User: The target is a putative AAA+ superfamily ATPase from Mycoplasmopsis glycophila, possibly just one domain of it.

Target sequence: MENIIFNELRIRGYNVDVGVVIHRTEQEYKQLEIDFVAEKHNQKIYIQSALNLDDPAKLQQETKSLLALNDFFKKIVIVKNYSKTRIDQNGIIYMGLFEFLLNDEL

Starting nanobody, numbered sequentially along the chain: QVQLQESGGGLVQAGGSLRLSCAASGNTSSIFSMGWYRQAPGKEREFVAGIREVGIKYADSVKGRFTISRDNAKNTVYLQMNSLKPEDTAVYYCAALHADNGRQYWGQGTQVTVSS

This is the structural model for those sequences.
């Protein structure tokens, strides 16, 4: 699934990297990963991917790094088994894989 | 559809102040958040400040100098910029995130130039 998303983002003209978010405590740094940081002239979008989010622990795991960001750039979770786009109370966008592939605007 | 119109940019000396406005029109009832971004020539667009019903965020580089506020009756977001520095020189863009499908709408931008 990640290769499909990566290739689609590249085809759309994004520069795509793996993201790292540093969460600092007084005693140590924690590194959180973001699957895709997609950058295009004038845009930055953070993207996580999952097959499903049926398990609440999986949901928290996939969103933790997005919530640690201190900005209002778009934050998307692409979920393979979802069919409808929705936004949660934190501004995270949930999108099905097929909706992502068929809709050429992020 | 949401349309955004920025205003209030201009030329100002270092240490000065400007107030930017962003008026939203169209389908404004479903706006989740609004924010200010800026882009200097040859640089990537960066986040400046954002406001939603439950919270405000600022970029570290502007914290304490810039203040974002909202007038819901006018569907307008403001950016009060104090203690301006030459490094603040950029085109400032307003953006709104629409709650229905996560589409983001952008204004045309307003130029802010801070001379030394």
């Amino acid at each position: 699934m990640e290769n499909i998303i990566f290739n689609e983002l590249r085809i759309r003209g994004y520069n795509v990297d793996v993201g790292v978010v540093i969460h600092r405590t007084e005693q140590e740094y924690k590194q959180l990963e973001i699957d895709f940081v997609a950058e295009k002239h004038n845009q930055k979008i953070y993207i996580q991917s999952a097959l499903n989010l049926d398990d609440p622990a999986k949901l928290q795991q996939e969103t933790k790094s997005l919530l640690a960001l201190n900005d209002f750039f778009k934050k998307i979770v692409i979920v393979k088994n979802y069919s409808k786009t929705r936004i949660d109370q934190n501004g995270i966008i949930y999108m099905g894989l097929f909706e992502f592939l068929l809709n050429d605007e992020l | 559809q949401v349309q955004l119109q920025e205003s209030g940019g201009g030329l100002v000396q270092a240490g000065g102040s400007l107030r930017l406005s962003c008026a939203a029109s169209g389908n404004t009832s479903s706006i989740f958040s609004m924010g200010w971004y800026r882009q200097a020539p040859g640089k990537e667009r960066e986040f400046v400040a954002g406001i939603r019903e439950v919270g405000i965020k600022y970029a570290d580089s502007v914290k304490g100098r810039f203040t974002i506020s909202r007038d819901n009756a006018k569907n307008t977001v403001y950016l009060q910029m104090n203690s301006l520095k030459p490094e603040d020189t950029a085109v400032y863009y307003c953006a709104a995130l629409h709650a229905d499908n996560g589409r983001q709408y952008w204004g045309q931008g307003t130029q802010v130039t801070v001379s030394s």

Expert: None of these binders has been made or tested, so every structure and binding effect is a prediction.

User: Consider Gly50→Asp + Ile51→Val. Does it raise, lower, or preserve binding to the target?

Expert: It sharply lowers predicted binding. Both CDR2 residues originally graze target Phe72, and the mutant has no reliable pose. Aspartate may fit poorly beside that nonpolar ring, though valine could also contribute. The starting design remains the template.

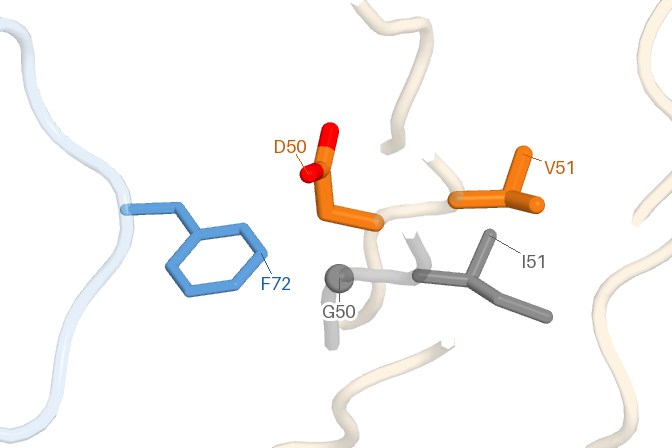
Gly50→Asp + Ile51→Val near target Phe72, with old side chains gray, new ones orange and target residues blue. In every panel, a dashed line is a polar contact in that particular model; the description keeps to bonds found in a majority of the models.

User: Can you tell me how binding shifts, if at all, with Lys57→Phe + Leu97→Phe?

Expert: It shifts far downward in the model. In the template, Lys57 hydrogen-bonds to target Leu69's backbone and rests against target Phe72, while Leu97 in CDR3 meets target Ile87. Phenylalanine's side chain cannot hydrogen-bond, but with no dependable pose, neither edit can be singled out.

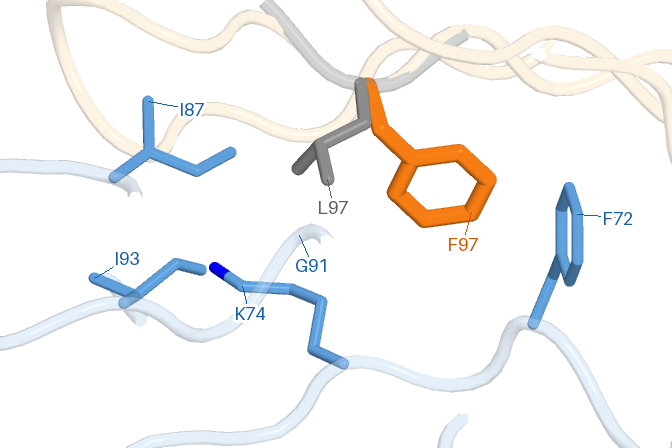
Leu97→Phe overlaid on the template's pose, near target Lys74, Ile87 and Ile93.

User: Does Phe32→Tyr + Gly102→Ile help or hurt?

Expert: It is predicted to hurt badly. Phe32 in CDR1 lies against target Ile87, Gln89, Asn90 and Gly91, and Gly102 in CDR3 makes a backbone hydrogen bond to target Lys74. The added hydroxyl or the branched isoleucine might disturb these contacts, but the mutant's placement is uncertain.

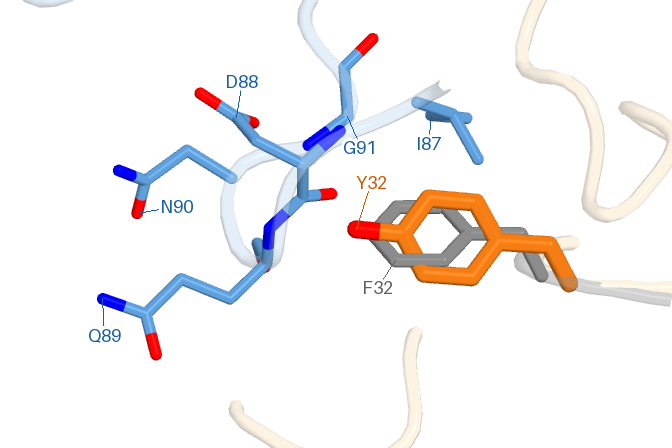
Phe32→Tyr overlaid on the template's pose, beside target Ile87 through Gly91.

User: Consider Ile51→Leu + Leu97→His. Is binding raised, lowered or preserved?

Expert: Lowered, by prediction, and without a trustworthy pose. Ile51 only brushes target Phe72, whereas Leu97 makes a hydrophobic contact with target Ile87 that the more polar histidine may reproduce poorly.

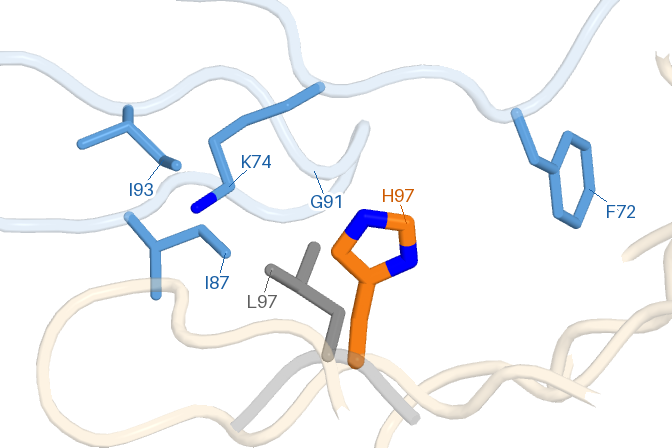
Leu97→His near target Lys74, Ile87 and Ile93.

User: How does binding shift with Arg52→Thr + Tyr58→Ile + Leu97→Asn + Arg103→Lys?

Expert: Predicted binding shifts steeply downward. Arg52 lies on target Phe72 and hydrogen-bonds to target Gln89's backbone, Tyr58's backbone bonds to target Asn70, and Arg103 forms a salt bridge with target Glu105. Shortening residue 52 and making 97 polar could cost packing, but four edits and no clear pose leave the cause open.

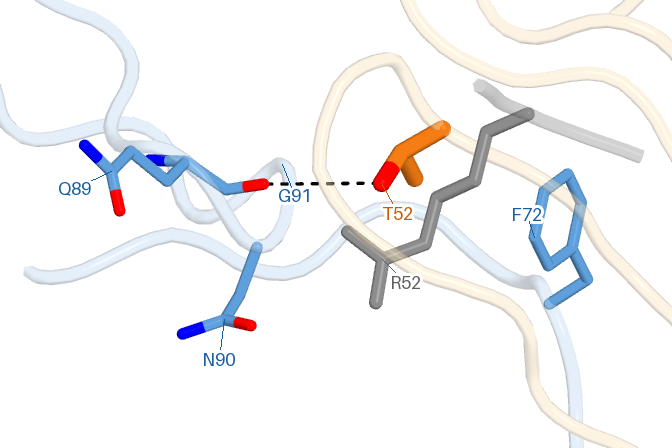
Arg52→Thr near target Phe72, Gln89 and Asn90.

User: Does Gly50→Leu + Tyr58→His help or hurt?

Expert: It hurts greatly in the prediction, and no convincing pose emerges. Tyr58 bonds to target Asn70 through its backbone, which histidine could also do. Leucine may need more room than Gly50 has beside target Phe72, as may the earlier aspartate.

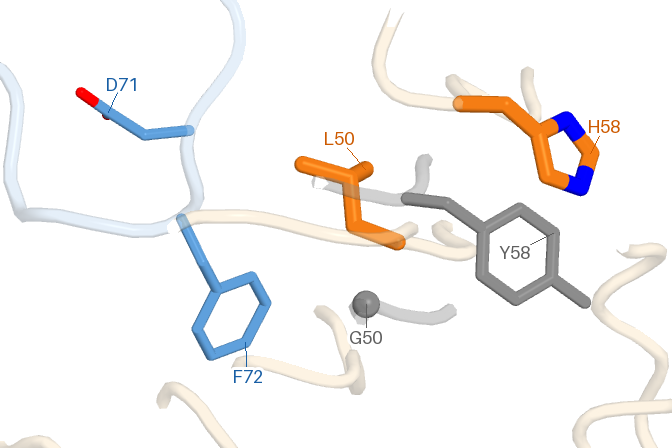
Gly50→Leu + Tyr58→His near target Asp71 and Phe72.

User: Consider Ser33→His + Arg52→Met + Tyr58→Thr + Arg103→Gln. What happens to binding?

Expert: Predicted binding rises, and this mutant becomes the template. His33 keeps serine's contact with target Phe72, now offering a ring. Met52 gives up the hydrogen bond to target Gln89 but lies against target Phe72 and Asn90. Thr58 retains the backbone bond to target Asn70. Gln103 loses the salt bridge and only skims target Lys74, Glu105 and Leu106. Better packing around target Phe72 may outweigh the lost polar contacts, though no edit is isolated.

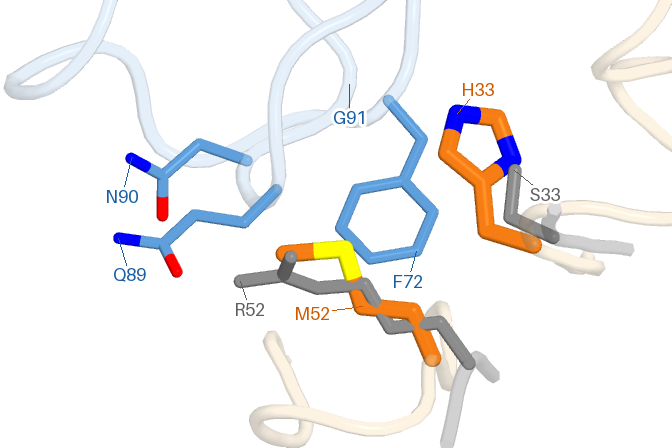
Arg52→Met + Ser33→His near target Phe72, Gln89 and Asn90.

User: Can you tell me how binding shifts with Leu97→Lys + Gly102→Asn?

Expert: It shifts far downward, by prediction, with no reliable pose. In this template Leu97 lightly touches target Lys74, Gly91 and Ile93, and Gly102 still bonds to target Lys74. A new positive charge near that lysine and a nonpolar isoleucine is plausibly unfavorable.

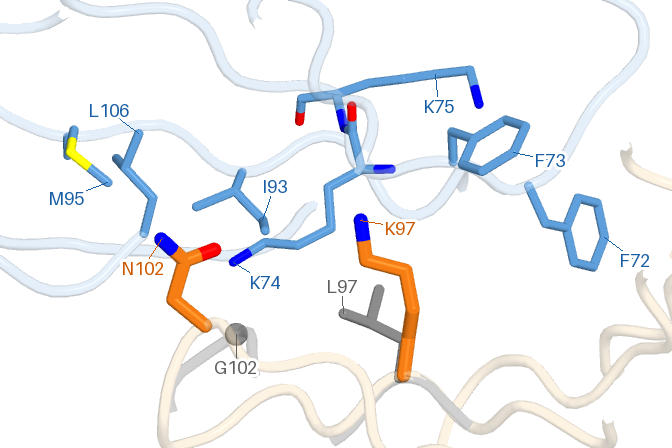
Gly102→Asn + Leu97→Lys overlaid on the template's pose, near target Lys74 and Ile93.

User: Does Ile51→Phe + Ala59→Tyr help or hurt?

Expert: It is expected to hurt severely. Ile51 and Ala59 make only glancing contact with target Phe72 and Asn70, respectively. Two large rings might distort CDR2, but the mutant cannot be placed reliably, and the contacts do not explain the drop.

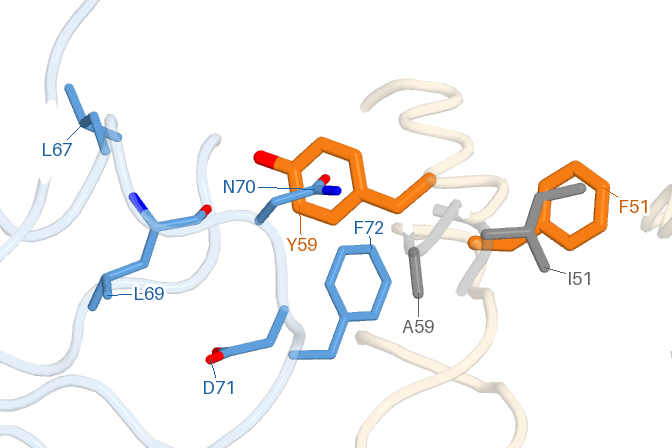
Ala59→Tyr + Ile51→Phe overlaid on the template's pose, near target Asn70 and Phe72.

User: Consider Phe32→Tyr + Met52→Arg + Asp100→Val + Gly102→Leu. Does it raise, lower, or preserve binding?

Expert: It greatly lowers modelled binding, leaving the pose unresolved. The edits alter Phe32's contact with the target's Ile87 region, replace Met52 on target Phe72 with the original arginine, and enlarge Gly102 beside target Lys74. Asp100 has no consistent contact to lose. Tyr32 appears in a second losing mutant, again with other edits.

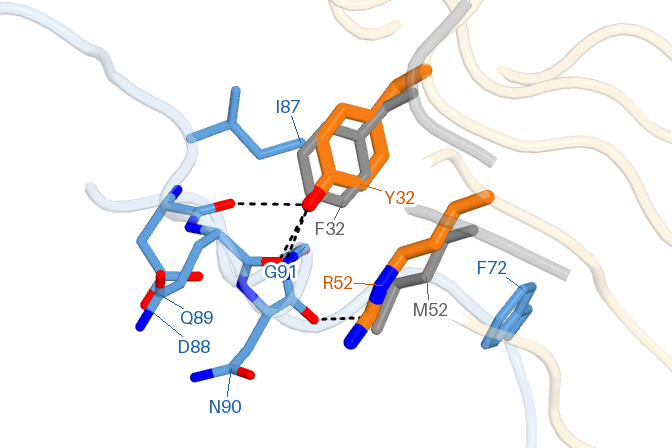
Phe32→Tyr + Met52→Arg near target Phe72, Ile87 and Asn90.

User: How does binding shift, if at all, with Phe32→Leu + Gly50→Pro?

Expert: The predicted shift is strongly downward, with no settled pose. Leucine offers less surface than Phe32 to target Ile87 and Gln89 through Gly91. Proline restricts the backbone and removes an amide hydrogen, which could deform the binder's strand beside target Phe72.

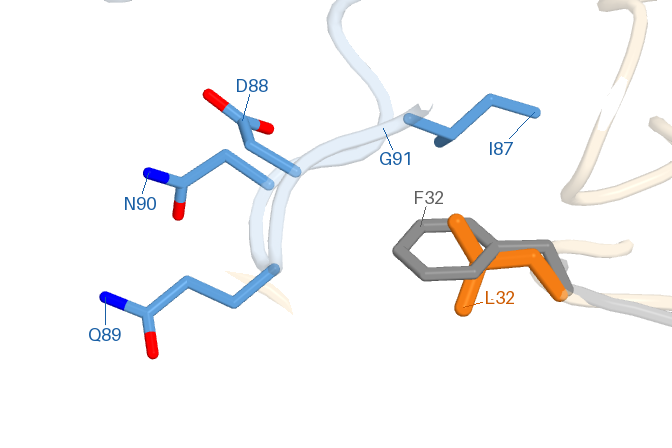
Phe32→Leu overlaid on the template's pose, beside target Ile87 through Gly91.

User: Does Leu97→Tyr + Gln104→Arg help or hurt?

Expert: It hurts considerably in the model. Gln104 in CDR3 hydrogen-bonds to target Phe72's backbone and leans on target Lys74, which could repel arginine. Tyrosine adds bulk where Leu97 grazes target Ile93. Both explanations are tentative without a credible pose.

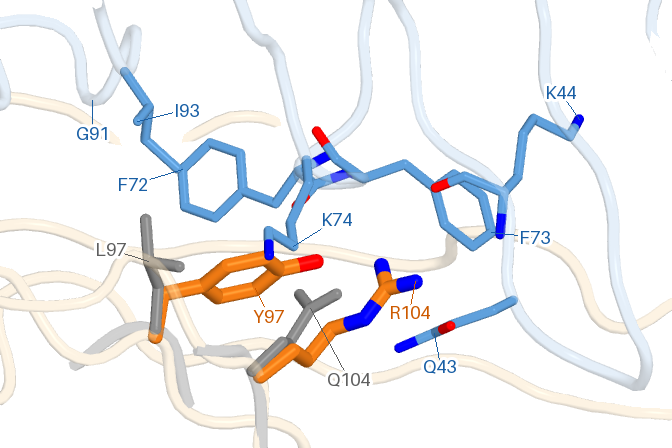
Leu97→Tyr + Gln104→Arg overlaid on the template's pose, near target Phe72, Lys74 and Ile93.

User: Consider Phe32→Arg + Lys57→Pro. Is binding raised, lowered or preserved?

Expert: Predicted binding is much lower, and the pose is uncertain. Arginine brings charge to Phe32's place against target Ile87. Proline can neither donate Lys57's hydrogen bond to target Leu69 nor offer its long side chain to target Asn70 and Phe72.

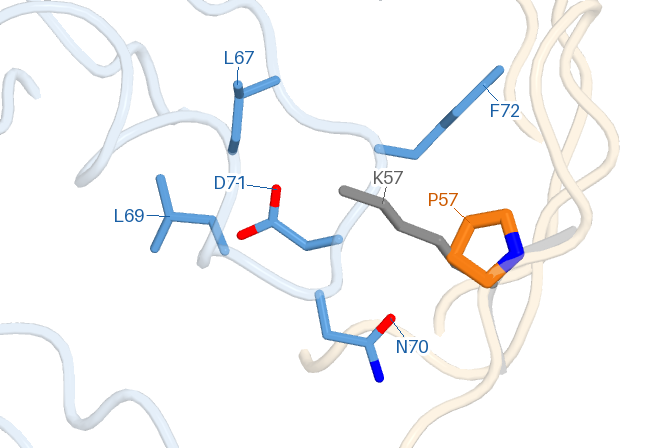
Lys57→Pro near target Leu69, Asn70 and Phe72.

User: Can you tell me how binding shifts with Phe32→Met + Gly102→Ala?

Expert: It shifts upward in the prediction, making this the new template. Met32 keeps the contacts with target Ile87 and Gly91 but drops those with target Gln89 and Asn90. Ala102 preserves the backbone bond to target Lys74 and adds packing against target Ile93. That nonpolar contact or methionine's flexibility may explain the gain, which comes despite binder Lys57 now sitting near the like-charged target Lys75.

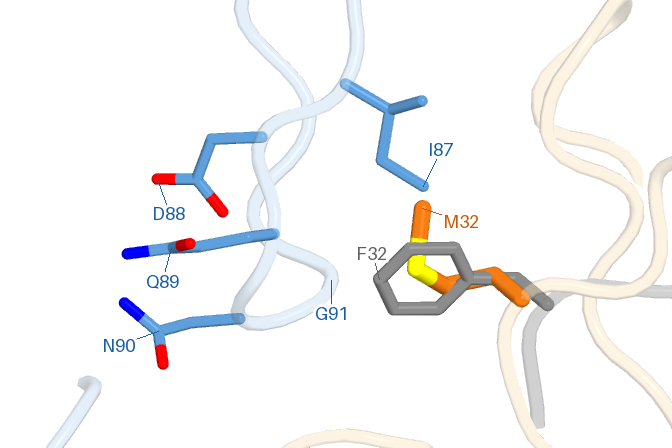
Phe32→Met beside target Ile87 through Gly91.

User: Does Ala102→Phe + Gln104→Glu help or hurt?

Expert: It is predicted to hurt heavily. Ala102 sits against target Ile93 and Gln104 against target Lys74. Glutamate might seem a good partner for lysine, but it loses glutamine's ability to donate hydrogen bonds, while phenylalanine needs far more space than alanine. No reliable pose distinguishes these effects.

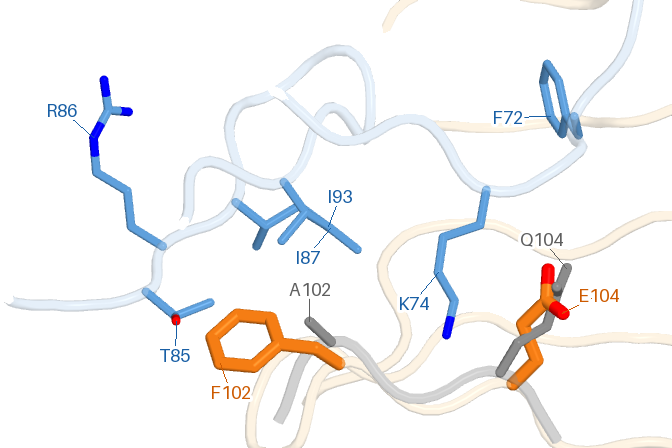
Ala102→Phe + Gln104→Glu near target Lys74, Ile87 and Ile93.

User: Consider His33→Gln + Gly50→Pro + Gly55→Leu + Leu97→Asp. What happens to binding?

Expert: Computed binding falls sharply, and the mutant finds no clear pose. His33 rests on target Phe72 and both glycines graze it, so three edits alter that ring's surroundings. Aspartate also puts a charge where Leu97 meets target Ile87. Any of these could contribute.

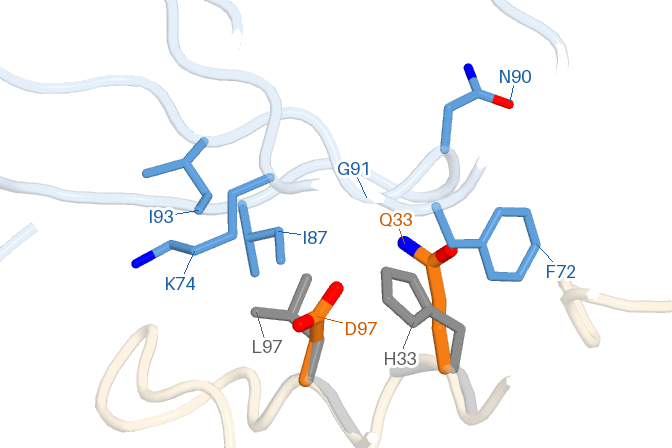
Leu97→Asp + His33→Gln overlaid on the template's pose, near target Phe72 and Ile87.

User: How does binding shift with Met52→Leu + Thr58→Gln?

Expert: It shifts downward in the model. Leu52 still contacts target Phe72 but loses target Asn90, while Gln58 keeps the backbone bond to target Asn70. Binder Lys57 gains a hydrogen bond to target Leu67's backbone and is no longer near target Lys75, yet the mutant fares worse. Methionine's longer reach may matter, though the edits are not separated.

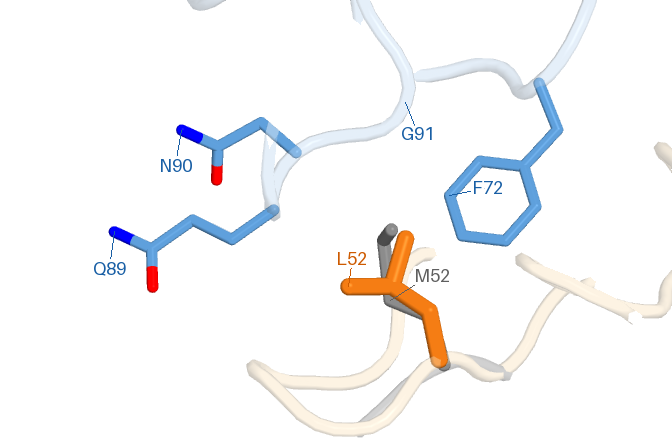
Met52→Leu near target Phe72 and Asn90.

User: Does Thr58→His + Ala102→Phe help or hurt?

Expert: It helps, by prediction, and becomes the template. His58 maintains the backbone bond to target Asn70. Phe102 keeps its own to target Lys74 and extends its packing from target Ile93 to Thr85, Arg86 and Ile87, a likely source of the gain. Binder Gln104 stops leaning on target Lys74, and binder Lys57 is no longer close to target Lys75. Both new residues appeared in losing mutants, which casts suspicion on their partners there, Leu50 and Glu104.

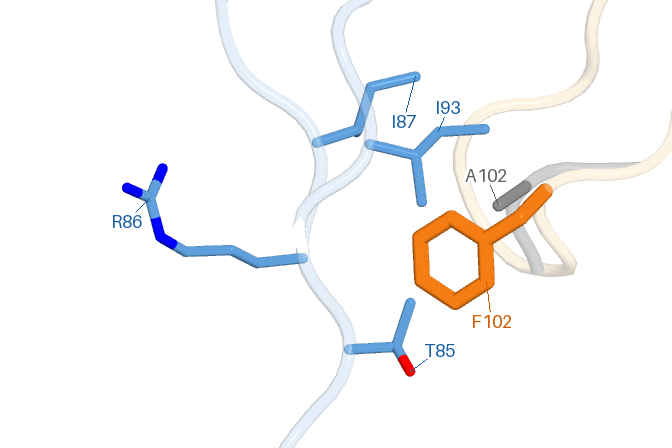
Ala102→Phe against target Thr85, Arg86, Ile87 and Ile93.

User: Consider Gly55→Ile + Leu97→Phe. Does it raise, lower, or preserve binding?

Expert: It lowers predicted binding substantially. Ile55, like glycine, only brushes target Phe72, and Phe97 adds target Ile93 to the existing contact with target Ile87. However, binder Met32, Tyr37 and Val54 lose their packing against target Gly91, Phe72 and Gln89, respectively. The extra bulk seems to gain one contact by unseating others.

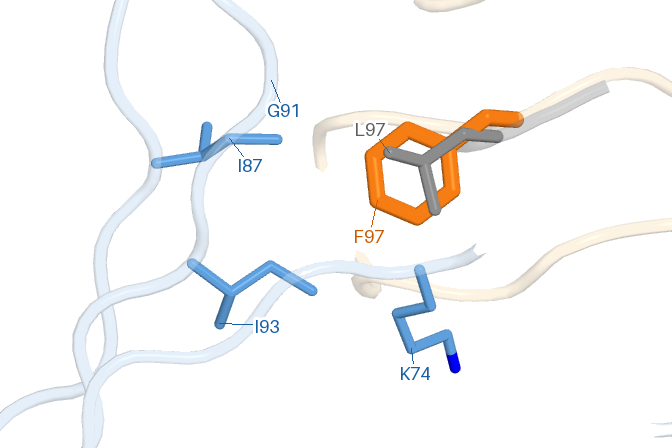
Leu97→Phe near target Lys74, Ile87 and Ile93.

User: Which design is best overall, and what does this target want from a binder?

Expert: The best carries Phe32→Met + Ser33→His + Arg52→Met + Tyr58→His + Gly102→Phe + Arg103→Gln. It is predicted to bind far better than the starting design, with a confidently modelled interface.

Final sequence: QVQLQESGGGLVQAGGSLRLSCAASGNTSSIMHMGWYRQAPGKEREFVAGIMEVGIKHADSVKGRFTISRDNAKNTVYLQMNSLKPEDTAVYYCAALHADNFQQYWGQGTQVTVSS

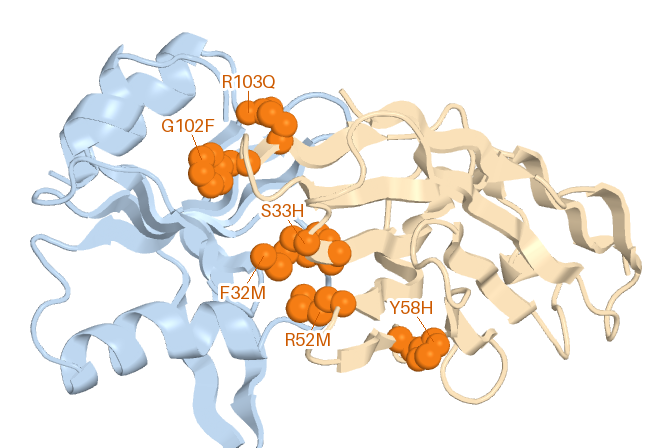
The final complex, with the target pale blue, the binder pale orange and side chains that differ from the start as orange spheres.

The predictions favor surrounding target Phe72 with rings and long side chains: binder His33, Met52 and Lys57, plus the unedited framework residues Tyr37 and Phe47. They also favor nonpolar cover for the target's Ile87 and Ile93 patch, from flexible Met32, medium-sized Leu97 and aromatic Phe102.

Hydrogen bonds involving backbone atoms link binder Tyr37 and Gln104 to target Phe72, binder Lys57 to target Leu69, and binder 58 and 102 to target Asn70 and Lys74. Position 58 accepts several side chains, and the salt bridge from 103 appears dispensable.

The predictions argue against replacing binder Gly50, Ile51, Gly55, Lys57 or Leu97, or placing a charge at 32 or 104. Every such mutant carries other edits, so these cautions remain inferences.